# Fitting a nanobody to ribonuclease VapC

This site on ribonuclease VapC, from Actinomycetes, poses a problem of mixed chemistry. Nonpolar helical side chains lie beside an acidic loop and an arginine, so a binder must cover a greasy surface while offering partners to any charged groups it takes out of water.

Target sequence: MIALDASVLIAVLRSADPHHDAALGVFERDDEFVAHTLTLAEVLTGAVRTGQDQELVDLFTRLGIQELGRLENEALRLARLRAETPLKLPDCCVLLAAESQLAALATFDARLAATAAGRGVSVIGG

Starting nanobody: QVQLVESGGGLVQAGGSLRLSCAASGSISSIIVMGWYRQAPGKQRELVAAIRSSSRTKYADSVKGRFTLSRDNAKNTVYLQMNSLKPEDTAVYYCNVGLRDDYWGQGTQVTVSS

Co-folded model of the target and the binder:
């Protein structure tokens, strides 16, 4: 299982993104994908503004991306991550998704990658 | 620019089988998922099946166990084997590829008579 950061989703959707080919490589893996609700909302915001939101939701379904809904004690778990790491809350959501699902974490954000690795999470990208 | 060539539709009796194929060509840098949608008269287009380059598949509940989607990555071609066809499967079937809905086939008619 692979937990997805917004940077990976954005990169795969934009052919001019410098990480586009690396993002394609993430989705070519023989694995399942998960993303936190807030991560998906972040990516969907632009599509809503352009009226392309349903197209993008349909694409997430075809890619097999599972939305990770509210976890037990989620507020406290996020607060602990925010207090114990240099990450801001959006990246804490990605890390929580990876840790709670015992998943690898895919990101192109260097701070999130380093923090996840330091906590024993396998990182894809970096 | 991606071009899609669909084939294999037609008229078949209920309980029969058809095999649809879709071959993708052109600028194929984003083909990590391919699939089939269908649209019956007066209904919204719906996902039937999708397959990733890893060969992982997703099926609509209405077709699970009856339809099988497979992929030949060397040919950028997907095959939809449709078994135990029902009148409810009557629709235009559209191939879709890539990360955007901009790459659609022209559609192939599947008609299942009772």
């Amino acid at each position: 299982m692979i937990a997805l950061d917004a940077s990976v989703l954005i990169a795969v959707l934009r052919s001019a993104d410098p990480h586009h080919d690396a993002a394609l490589g993430v989705f070519e893996r023989d694995d399942e994908f998960v993303a936190h609700t807030l991560t998906l909302a972040e990516v969907l915001t632009g599509a809503v503004r352009t009226g392309q939101d349903q197209e993008l939701v349909d694409l997430f379904t075809r890619l097999g991306i599972q939305e990770l809904g509210r976890l037990e004690n989620e507020a406290l778990r996020l607060a602990r991550l925010r207090a114990e790491t240099p990450l801001k809350l959006p990246d804490c959501c990605v890390l929580l998704a990876a840790e709670s699902q015992l998943a690898a974490l895919a990101t192109f954000d260097a701070r999130l990658a380093a923090t996840a690795a330091g906590r024993g999470v396998s990182v894809i990208g970096g | 620019q991606v071009q899609l060539v669909e084939s294999g539709g037609g008229l078949v009796q209920a309980g029969g089988s058809l095999r649809l194929s879709c071959a993708a060509s052109g600028s194929i840098s984003s083909i990590i998922v391919m699939g089939w949608y269908r649209q019956a008269p007066g209904k919204q287009r719906e996902l039937v099946a999708a397959i990733r380059s890893s060969s992982r598949t997703k099926y609509a509940d209405s077709v699970k166990g009856r339809f099988t989607l497979s992929r030949d990555n060397a040919k950028n071609t997907v095959y939809l084997q449709m078994n135990s066809l029902k009148p409810e499967d009557t629709a235009v079937y559209y191939c879709n590829v890539g990360l955007r809905d901009d790459y659609w086939g022209q559609g192939t008619q599947v008609t299942v008579s009772s």

Every structure and verdict on binding here is computed, and none is measured. Residues are numbered sequentially along each chain, not by an antibody scheme.

At the start, the nanobody's CDR1 and CDR3 loops meet the target's helices, CDR2 lies along the acidic loop, and framework residues help surround target Arg62. Each step makes script-chosen substitutions in the incumbent, the best binder design so far.

## 1. Arg56Ser

Binder Arg56, in CDR2, lies against target Asp30 and Asp31 and forms a salt bridge with Asp30. What happens with serine?

Result: The variant is a poorer predicted binder and is dropped. Ser56 makes no steady contact, and binder Leu99 leaves target Val12. Serine probably lacks both the reach and the charge to engage the acidic loop.

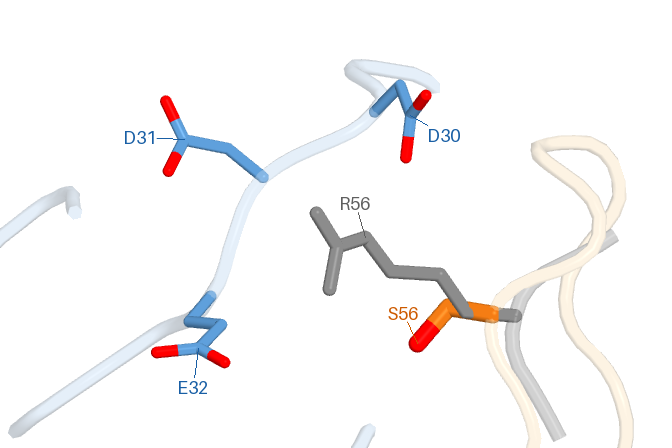
Arg56Ser near target Asp30, Asp31 and Glu32, with the old side chain gray, the new one orange and target residues blue. These views use one predicted model apiece and draw its polar contacts as dashes; the text goes by what most predictions agree on, which may be fewer bonds.

## 2. Ile32Leu/Asp101Arg

Binder Ile32, in CDR1, touches target Leu24, Phe27, Glu28 and Leu63, while CDR3's Asp101 has no steady partner. How do an isomer and a charge reversal fare together?

Result: Predicted binding is about unchanged, so the incumbent stays. Leu32 keeps only target Leu24 and Phe27, and Arg101 grazes target Gln52. The contacts do not explain why reduced packing is tolerated.

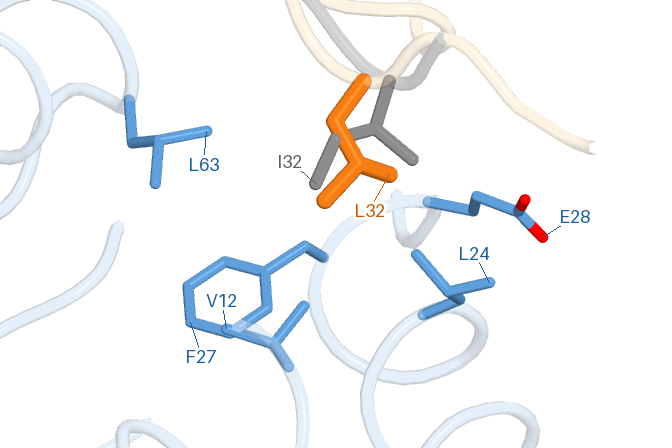
Ile32Leu among target Val12, Leu24, Phe27, Glu28 and Leu63.

## 3. Ser53Tyr

CDR2's Ser53 only brushes target Glu28. What does an aromatic ring do here?

Result: By the model, this design is more likely to bind, and it becomes the incumbent. Tyr53 rests against target Glu28, although binder Gly98 loses its backbone hydrogen bond to target Arg62. The ring plausibly covers surface that serine cannot reach.

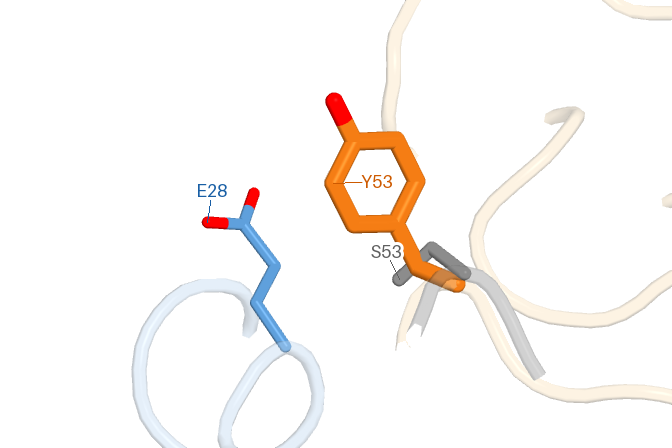
Ser53Tyr beside target Glu28.

## 4. Arg52Ile

CDR2's Arg52 hydrogen-bonds to the backbone of target Arg29 and Asp31 and leans on Phe33 and Leu63. What follows from a purely nonpolar replacement?

Result: The variant is far less likely to bind, by the model, and is discarded. No reliable pose emerges. Isoleucine's side chain cannot donate hydrogen bonds, which may remove an anchor.

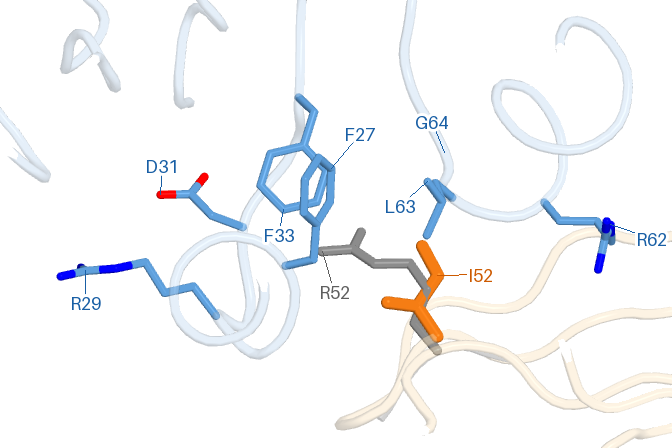
Arg52Ile, laid onto the earlier pose, near target Arg29, Asp31, Phe33 and Leu63.

## 5. Arg100Glu

CDR3's Arg100 touches target Leu13 and hydrogen-bonds to target Gln52. What comes of reversing its charge?

Result: A better predicted binder emerges and takes over as incumbent. Glu100 keeps the contact with target Leu13 and hydrogen-bonds to the backbone and side chain of target Ser15. A carboxylate accepts hydrogen bonds well, which probably suits this loop.

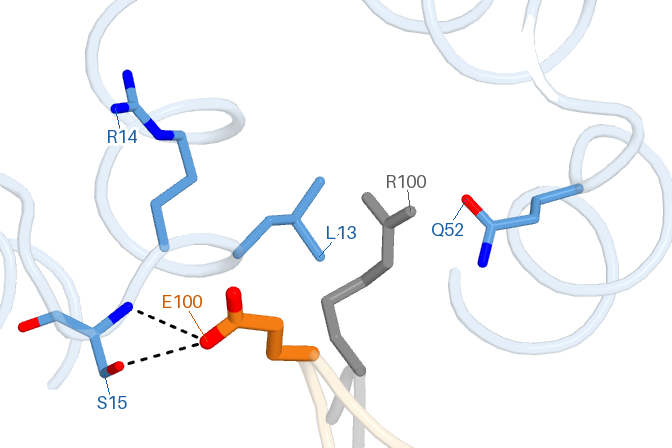
Arg100Glu with target Leu13, Arg14, Ser15 and Gln52.

## 6. Arg56Tyr

Binder Arg56 still pairs with target Asp30 and touches Asp31. How does a large, neutral ring compare?

Result: This is a much poorer predicted binder, so arginine stays. Tyr56 lies against target Glu32 and Gly64 instead. Binder Arg52 gains hydrogen bonds to the target backbone, but these apparently cannot repay the lost salt bridge.

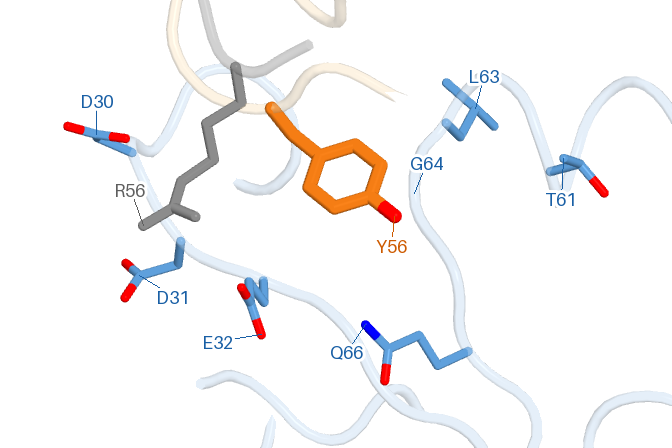
Arg56Tyr near target Asp30, Asp31, Glu32 and Gly64.

## 7. Gly98Ile

CDR3's Gly98 makes only glancing contact with target Leu59 and Arg62. What if it gains a branched side chain?

Result: The model finds binding far less likely, and the incumbent stands. Ile98 meets both target residues, but binder Leu99 loses target Leu59 and the CDR1 contacts rearrange. The added bulk seems to displace its neighbours.

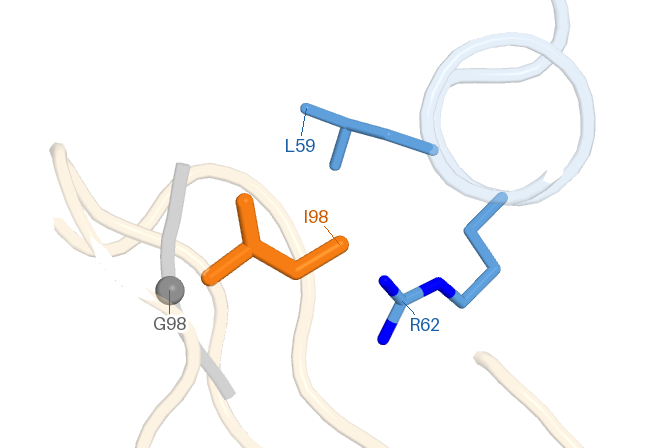
Gly98Ile beside target Leu59 and Arg62.

## 8. Ser54Arg/Asp102Trp

CDR2's Ser54 touches target Asp30. CDR3's Asp102 forms a salt bridge with target Arg62 but sits near the like-charged target Glu55. What do two larger residues bring?

Result: The pair makes a far poorer predicted binder, with no dependable pose, and is dropped. Losing the salt bridge or crowding either site could be responsible.

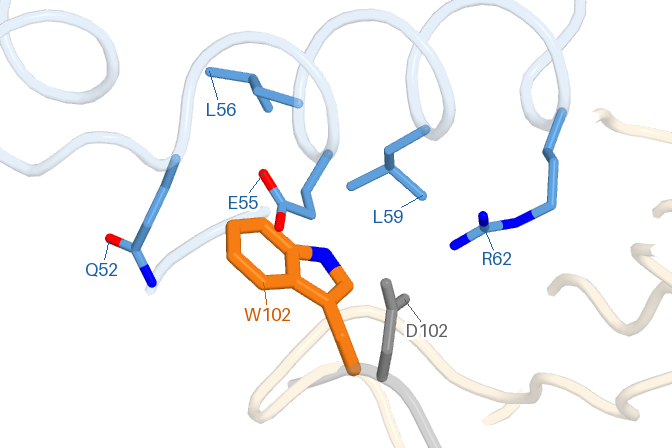
Asp102Trp near target Glu55, Leu59 and Arg62.

## 9. Val33Trp

CDR1's Val33 sits against target Arg62 and Leu63. What is the effect of a much bigger hydrophobic group?

Result: Binding becomes much less likely, by the model, and valine is kept. The nanobody cannot be placed with confidence, perhaps because tryptophan overfills the space beside target Arg62.

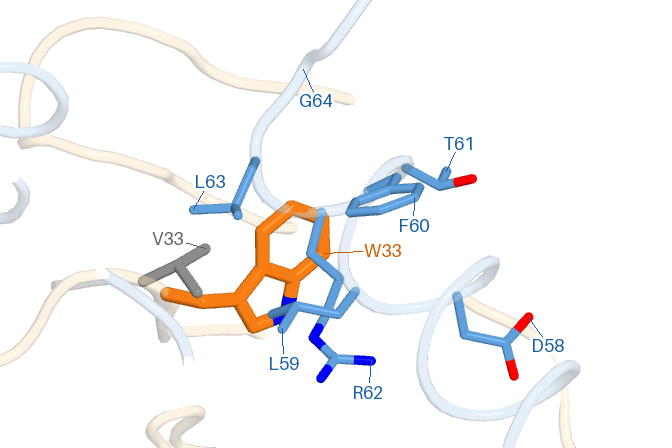
Val33Trp, superimposed on the earlier pose, near target Leu59, Arg62 and Leu63.

## 10. Ser29Val

CDR1's Ser29 contacts target Leu24. How does a nonpolar side chain fare beside that leucine?

Result: The variant is rejected as a far poorer predicted binder. Its pose is uncertain, so contacts offer no explanation. Valine's branching might disturb the shape of the loop.

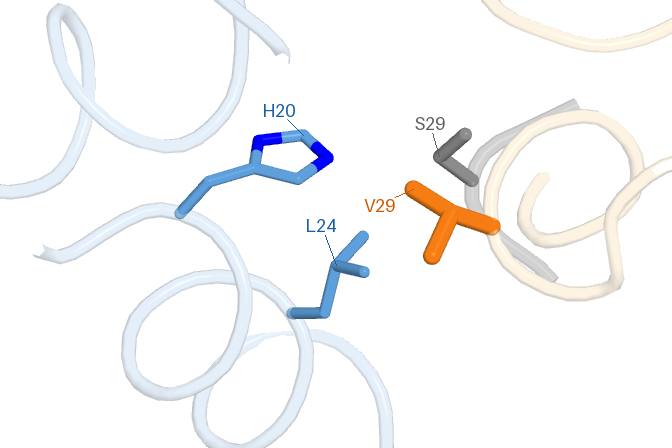
Ser29Val, laid onto the earlier pose, with target His20 and Leu24.

## 11. Gly98Lys

Binder Gly98 skims target Leu59 and Arg62. What about a long, flexible, positive side chain?

Result: By the model, this design is far less likely to bind, and glycine remains. Lys98 touches target Leu59, while CDR1 contacts shift and binder Arg52 loses its bond to target Arg29. Together with step 7, this suggests there is little room here.

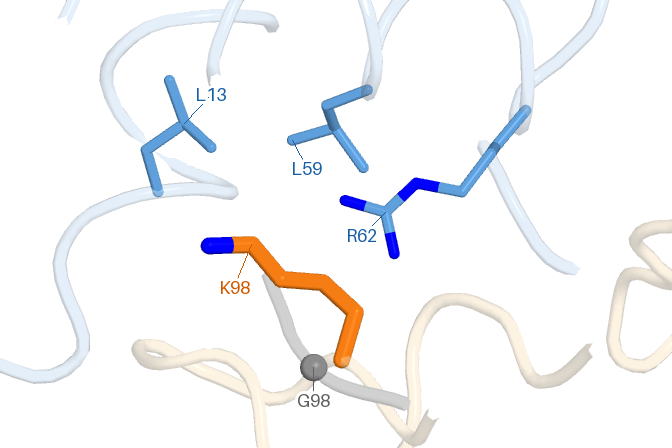
Gly98Lys near target Leu13, Leu59 and Arg62.

## 12. Val33Ile/Leu99Ile

Binder Val33 touches target Arg62 and Leu63, and CDR3's Leu99 touches target Leu59 and Leu63. What do two conservative substitutions do?

Result: They give a much poorer predicted binder, and neither is kept. Ile33 retains its partners, while Ile99 meets target Val12, Leu13 and Leu59. These modest shifts do not explain so large a fall, and neither substitution can be singled out.

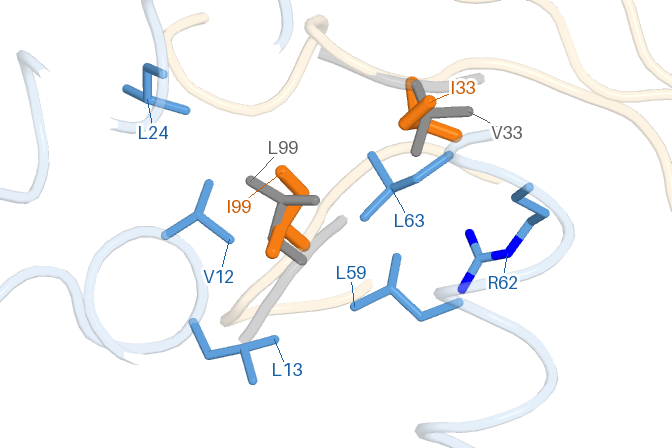
Val33Ile/Leu99Ile among target Val12, Leu13, Leu59, Arg62 and Leu63.

## 13. Arg56Pro/Leu99Ile

Binder Arg56 bridges to target Asp30, and binder Leu99 rests on target Leu59 and Leu63. What happens with proline and isoleucine in their places?

Result: The incumbent holds, as the model rates this variant far less likely to bind. It has no trustworthy pose. Proline removes the charge and constrains the backbone, though Ile99 may also contribute.

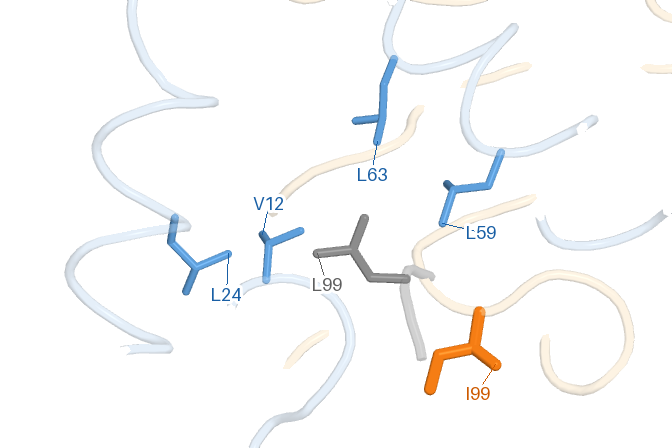
Leu99Ile, placed on the earlier pose, near target Val12, Leu24, Leu59 and Leu63.

## 14. Tyr53Asp

Binder Tyr53 lies against target Glu28. How does a short acid compare?

Result: Aspartate makes a far poorer predicted binder, without a settled pose, so tyrosine stays. The substitution probably both removes packing and puts a negative charge against an acidic surface.

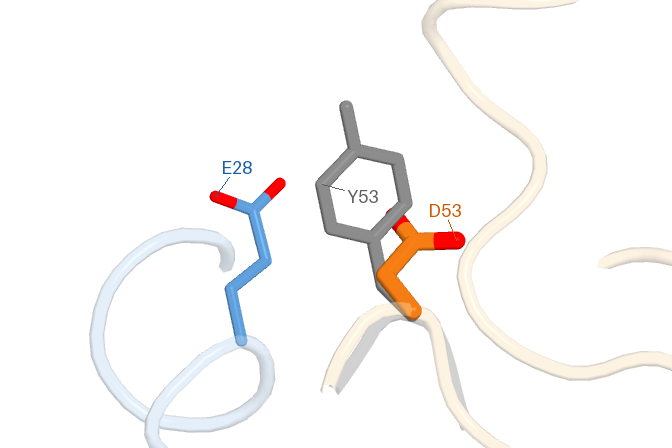
Tyr53Asp beside target Glu28.

## 15. Glu100Ser

Binder Glu100 touches target Leu13 and hydrogen-bonds to target Ser15. What changes with a small hydroxyl side chain?

Result: The model finds it about as likely to bind, and the incumbent keeps glutamate. Ser100 hydrogen-bonds to the backbone of target Leu13. A polar link to this stretch may therefore matter more than negative charge.

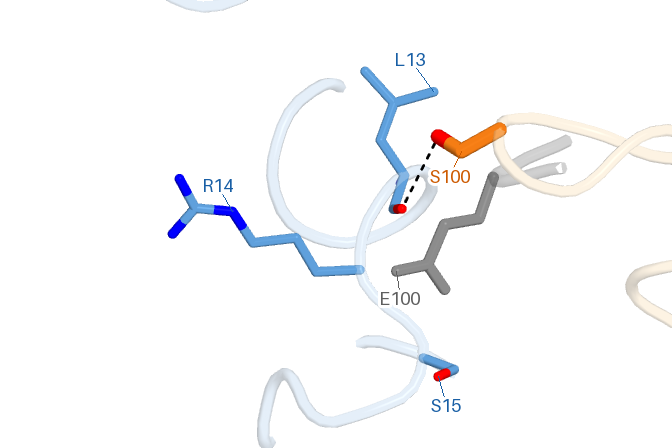
Glu100Ser with target Leu13, Arg14 and Ser15.

## 16. Arg52Tyr/Arg56Lys

Binder Arg52 bonds to the backbone of target Arg29 and Asp31, and binder Arg56 pairs with target Asp30. What if one becomes aromatic and the other a different cation?

Result: The design is much less likely to bind, by the model, and is set aside. No convincing pose appears. Losing Arg52's hydrogen bonds would fit step 4, but lysine's own effect is unknown.

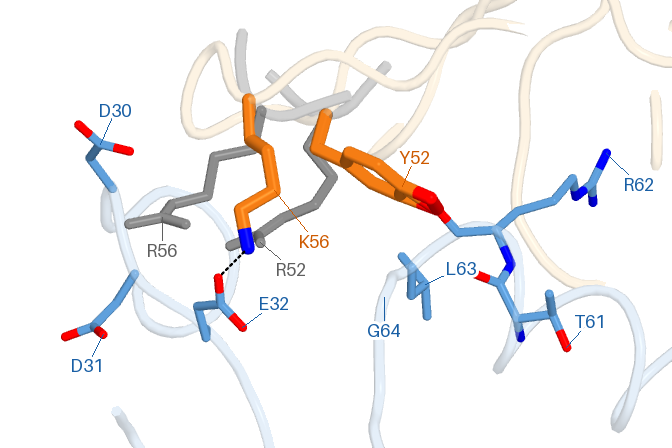
Arg52Tyr/Arg56Lys near target Asp30, Asp31, Glu32 and Leu63.

## 17. Arg56Trp

Binder Arg56 lies across target Asp30 and Asp31. How does the largest aromatic residue fare there?

Result: A far poorer predicted binder results, leaving the incumbent in place. Trp56 contacts target Leu63 and Gly64 rather than the aspartates. As with tyrosine, new packing seems no substitute for charge pairing.

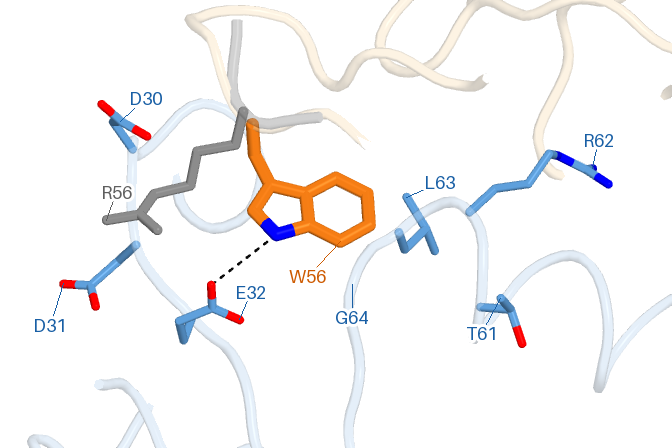
Arg56Trp near target Asp30, Asp31, Leu63 and Gly64.

## 18. Lys58Asn/Leu99Gly

CDR2's Lys58 touches target Thr61, and binder Leu99 touches target Leu59 and Leu63. What comes of shrinking both?

Result: This design is more likely to bind, by the model, and becomes the incumbent. Asn58 hydrogen-bonds to the backbone of target Thr61, while Gly99 hardly meets the target. Binder Ser30 gains a hydrogen bond to target His20, and binder Ile32 trades target Glu28 for Val12 and Leu63. Binder Ser29 and Arg52 lose target Leu24 and Arg29, respectively. New hydrogen bonds or a resettled CDR1 may help, but neither substitution is tested alone.

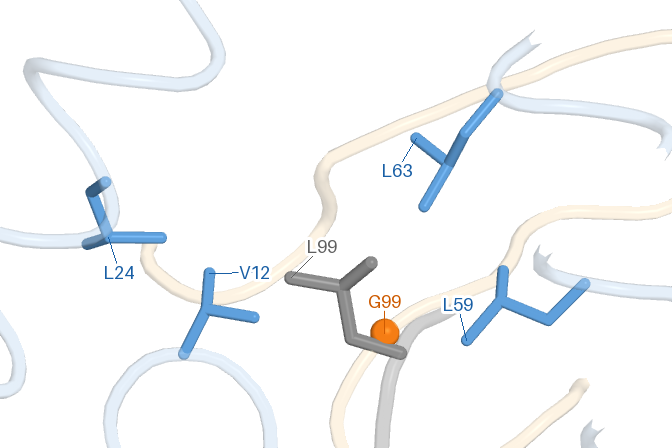
Leu99Gly among target Val12, Leu24, Leu59 and Leu63.

## 19. Glu100Trp

Binder Glu100 now touches target Leu13 and Arg14 and hydrogen-bonds to Ser15. What does a broad ring do here?

Result: The variant is a poorer predicted binder and is not kept. Trp100 lies against target Leu13 and Ser15 without hydrogen bonds, whose loss is the likely cost.

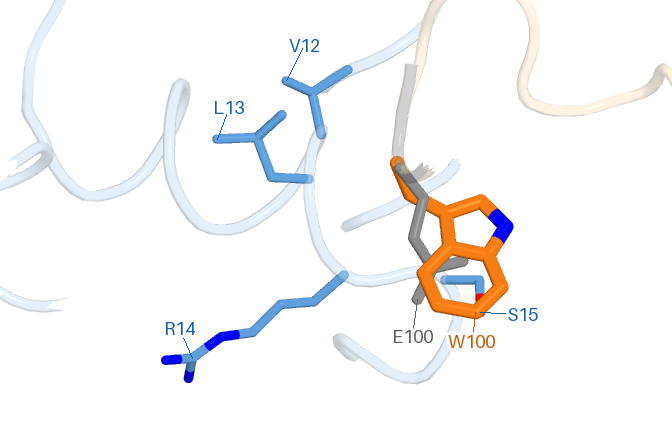
Glu100Trp with target Val12, Leu13, Arg14 and Ser15.

## What does this target want from a binder?

The best design comes from step 18 and carries Ser53Tyr/Lys58Asn/Leu99Gly/Arg100Glu. It is a far better predicted binder than the starting nanobody, with a confidently modelled interface.

Final sequence: QVQLVESGGGLVQAGGSLRLSCAASGSISSIIVMGWYRQAPGKQRELVAAIRYSSRTNYADSVKGRFTLSRDNAKNTVYLQMNSLKPEDTAVYYCNVGGEDDYWGQGTQVTVSS

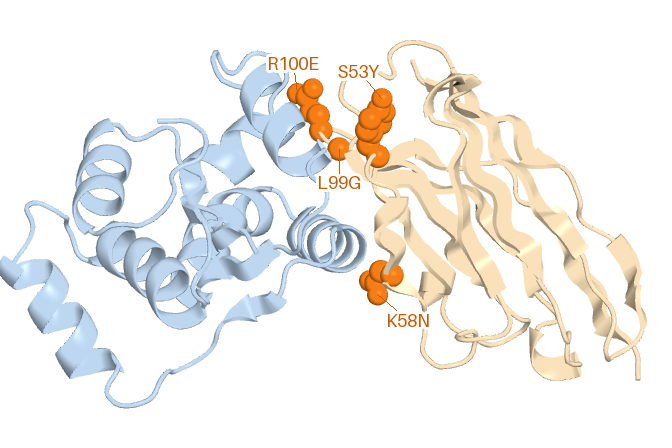
The final complex, with the target pale blue, the binder pale orange and side chains that differ from the start as orange spheres.

At the target's acidic loop, the predictions favor arginine at binder positions 52 and 56: the first bonds to the backbone, and the second pairs with target Asp30. Nearby, they favor tyrosine at binder position 53 to cover target Glu28.

Target Arg62 is held by polar bonds from binder Tyr37, Asn96 and Asp102, with binder Val33, Leu47 and Ala50 packed around it. Binder Ile32 covers the nonpolar target Val12 and Leu63. In this region the predictions prefer compact binder residues, valine at 33 and glycine at 98. Binder position 100 does best with a hydrogen-bonding residue such as glutamate or serine, while Asn58 and Gly99 are supported only as a pair.

The predictions argue against replacing either anchoring arginine, adding bulk at binder positions 33 or 98, or placing aspartate at 53, valine at 29 or tryptophan at 100. Here, extra packing is not expected to make up for a lost salt bridge or displaced neighbours.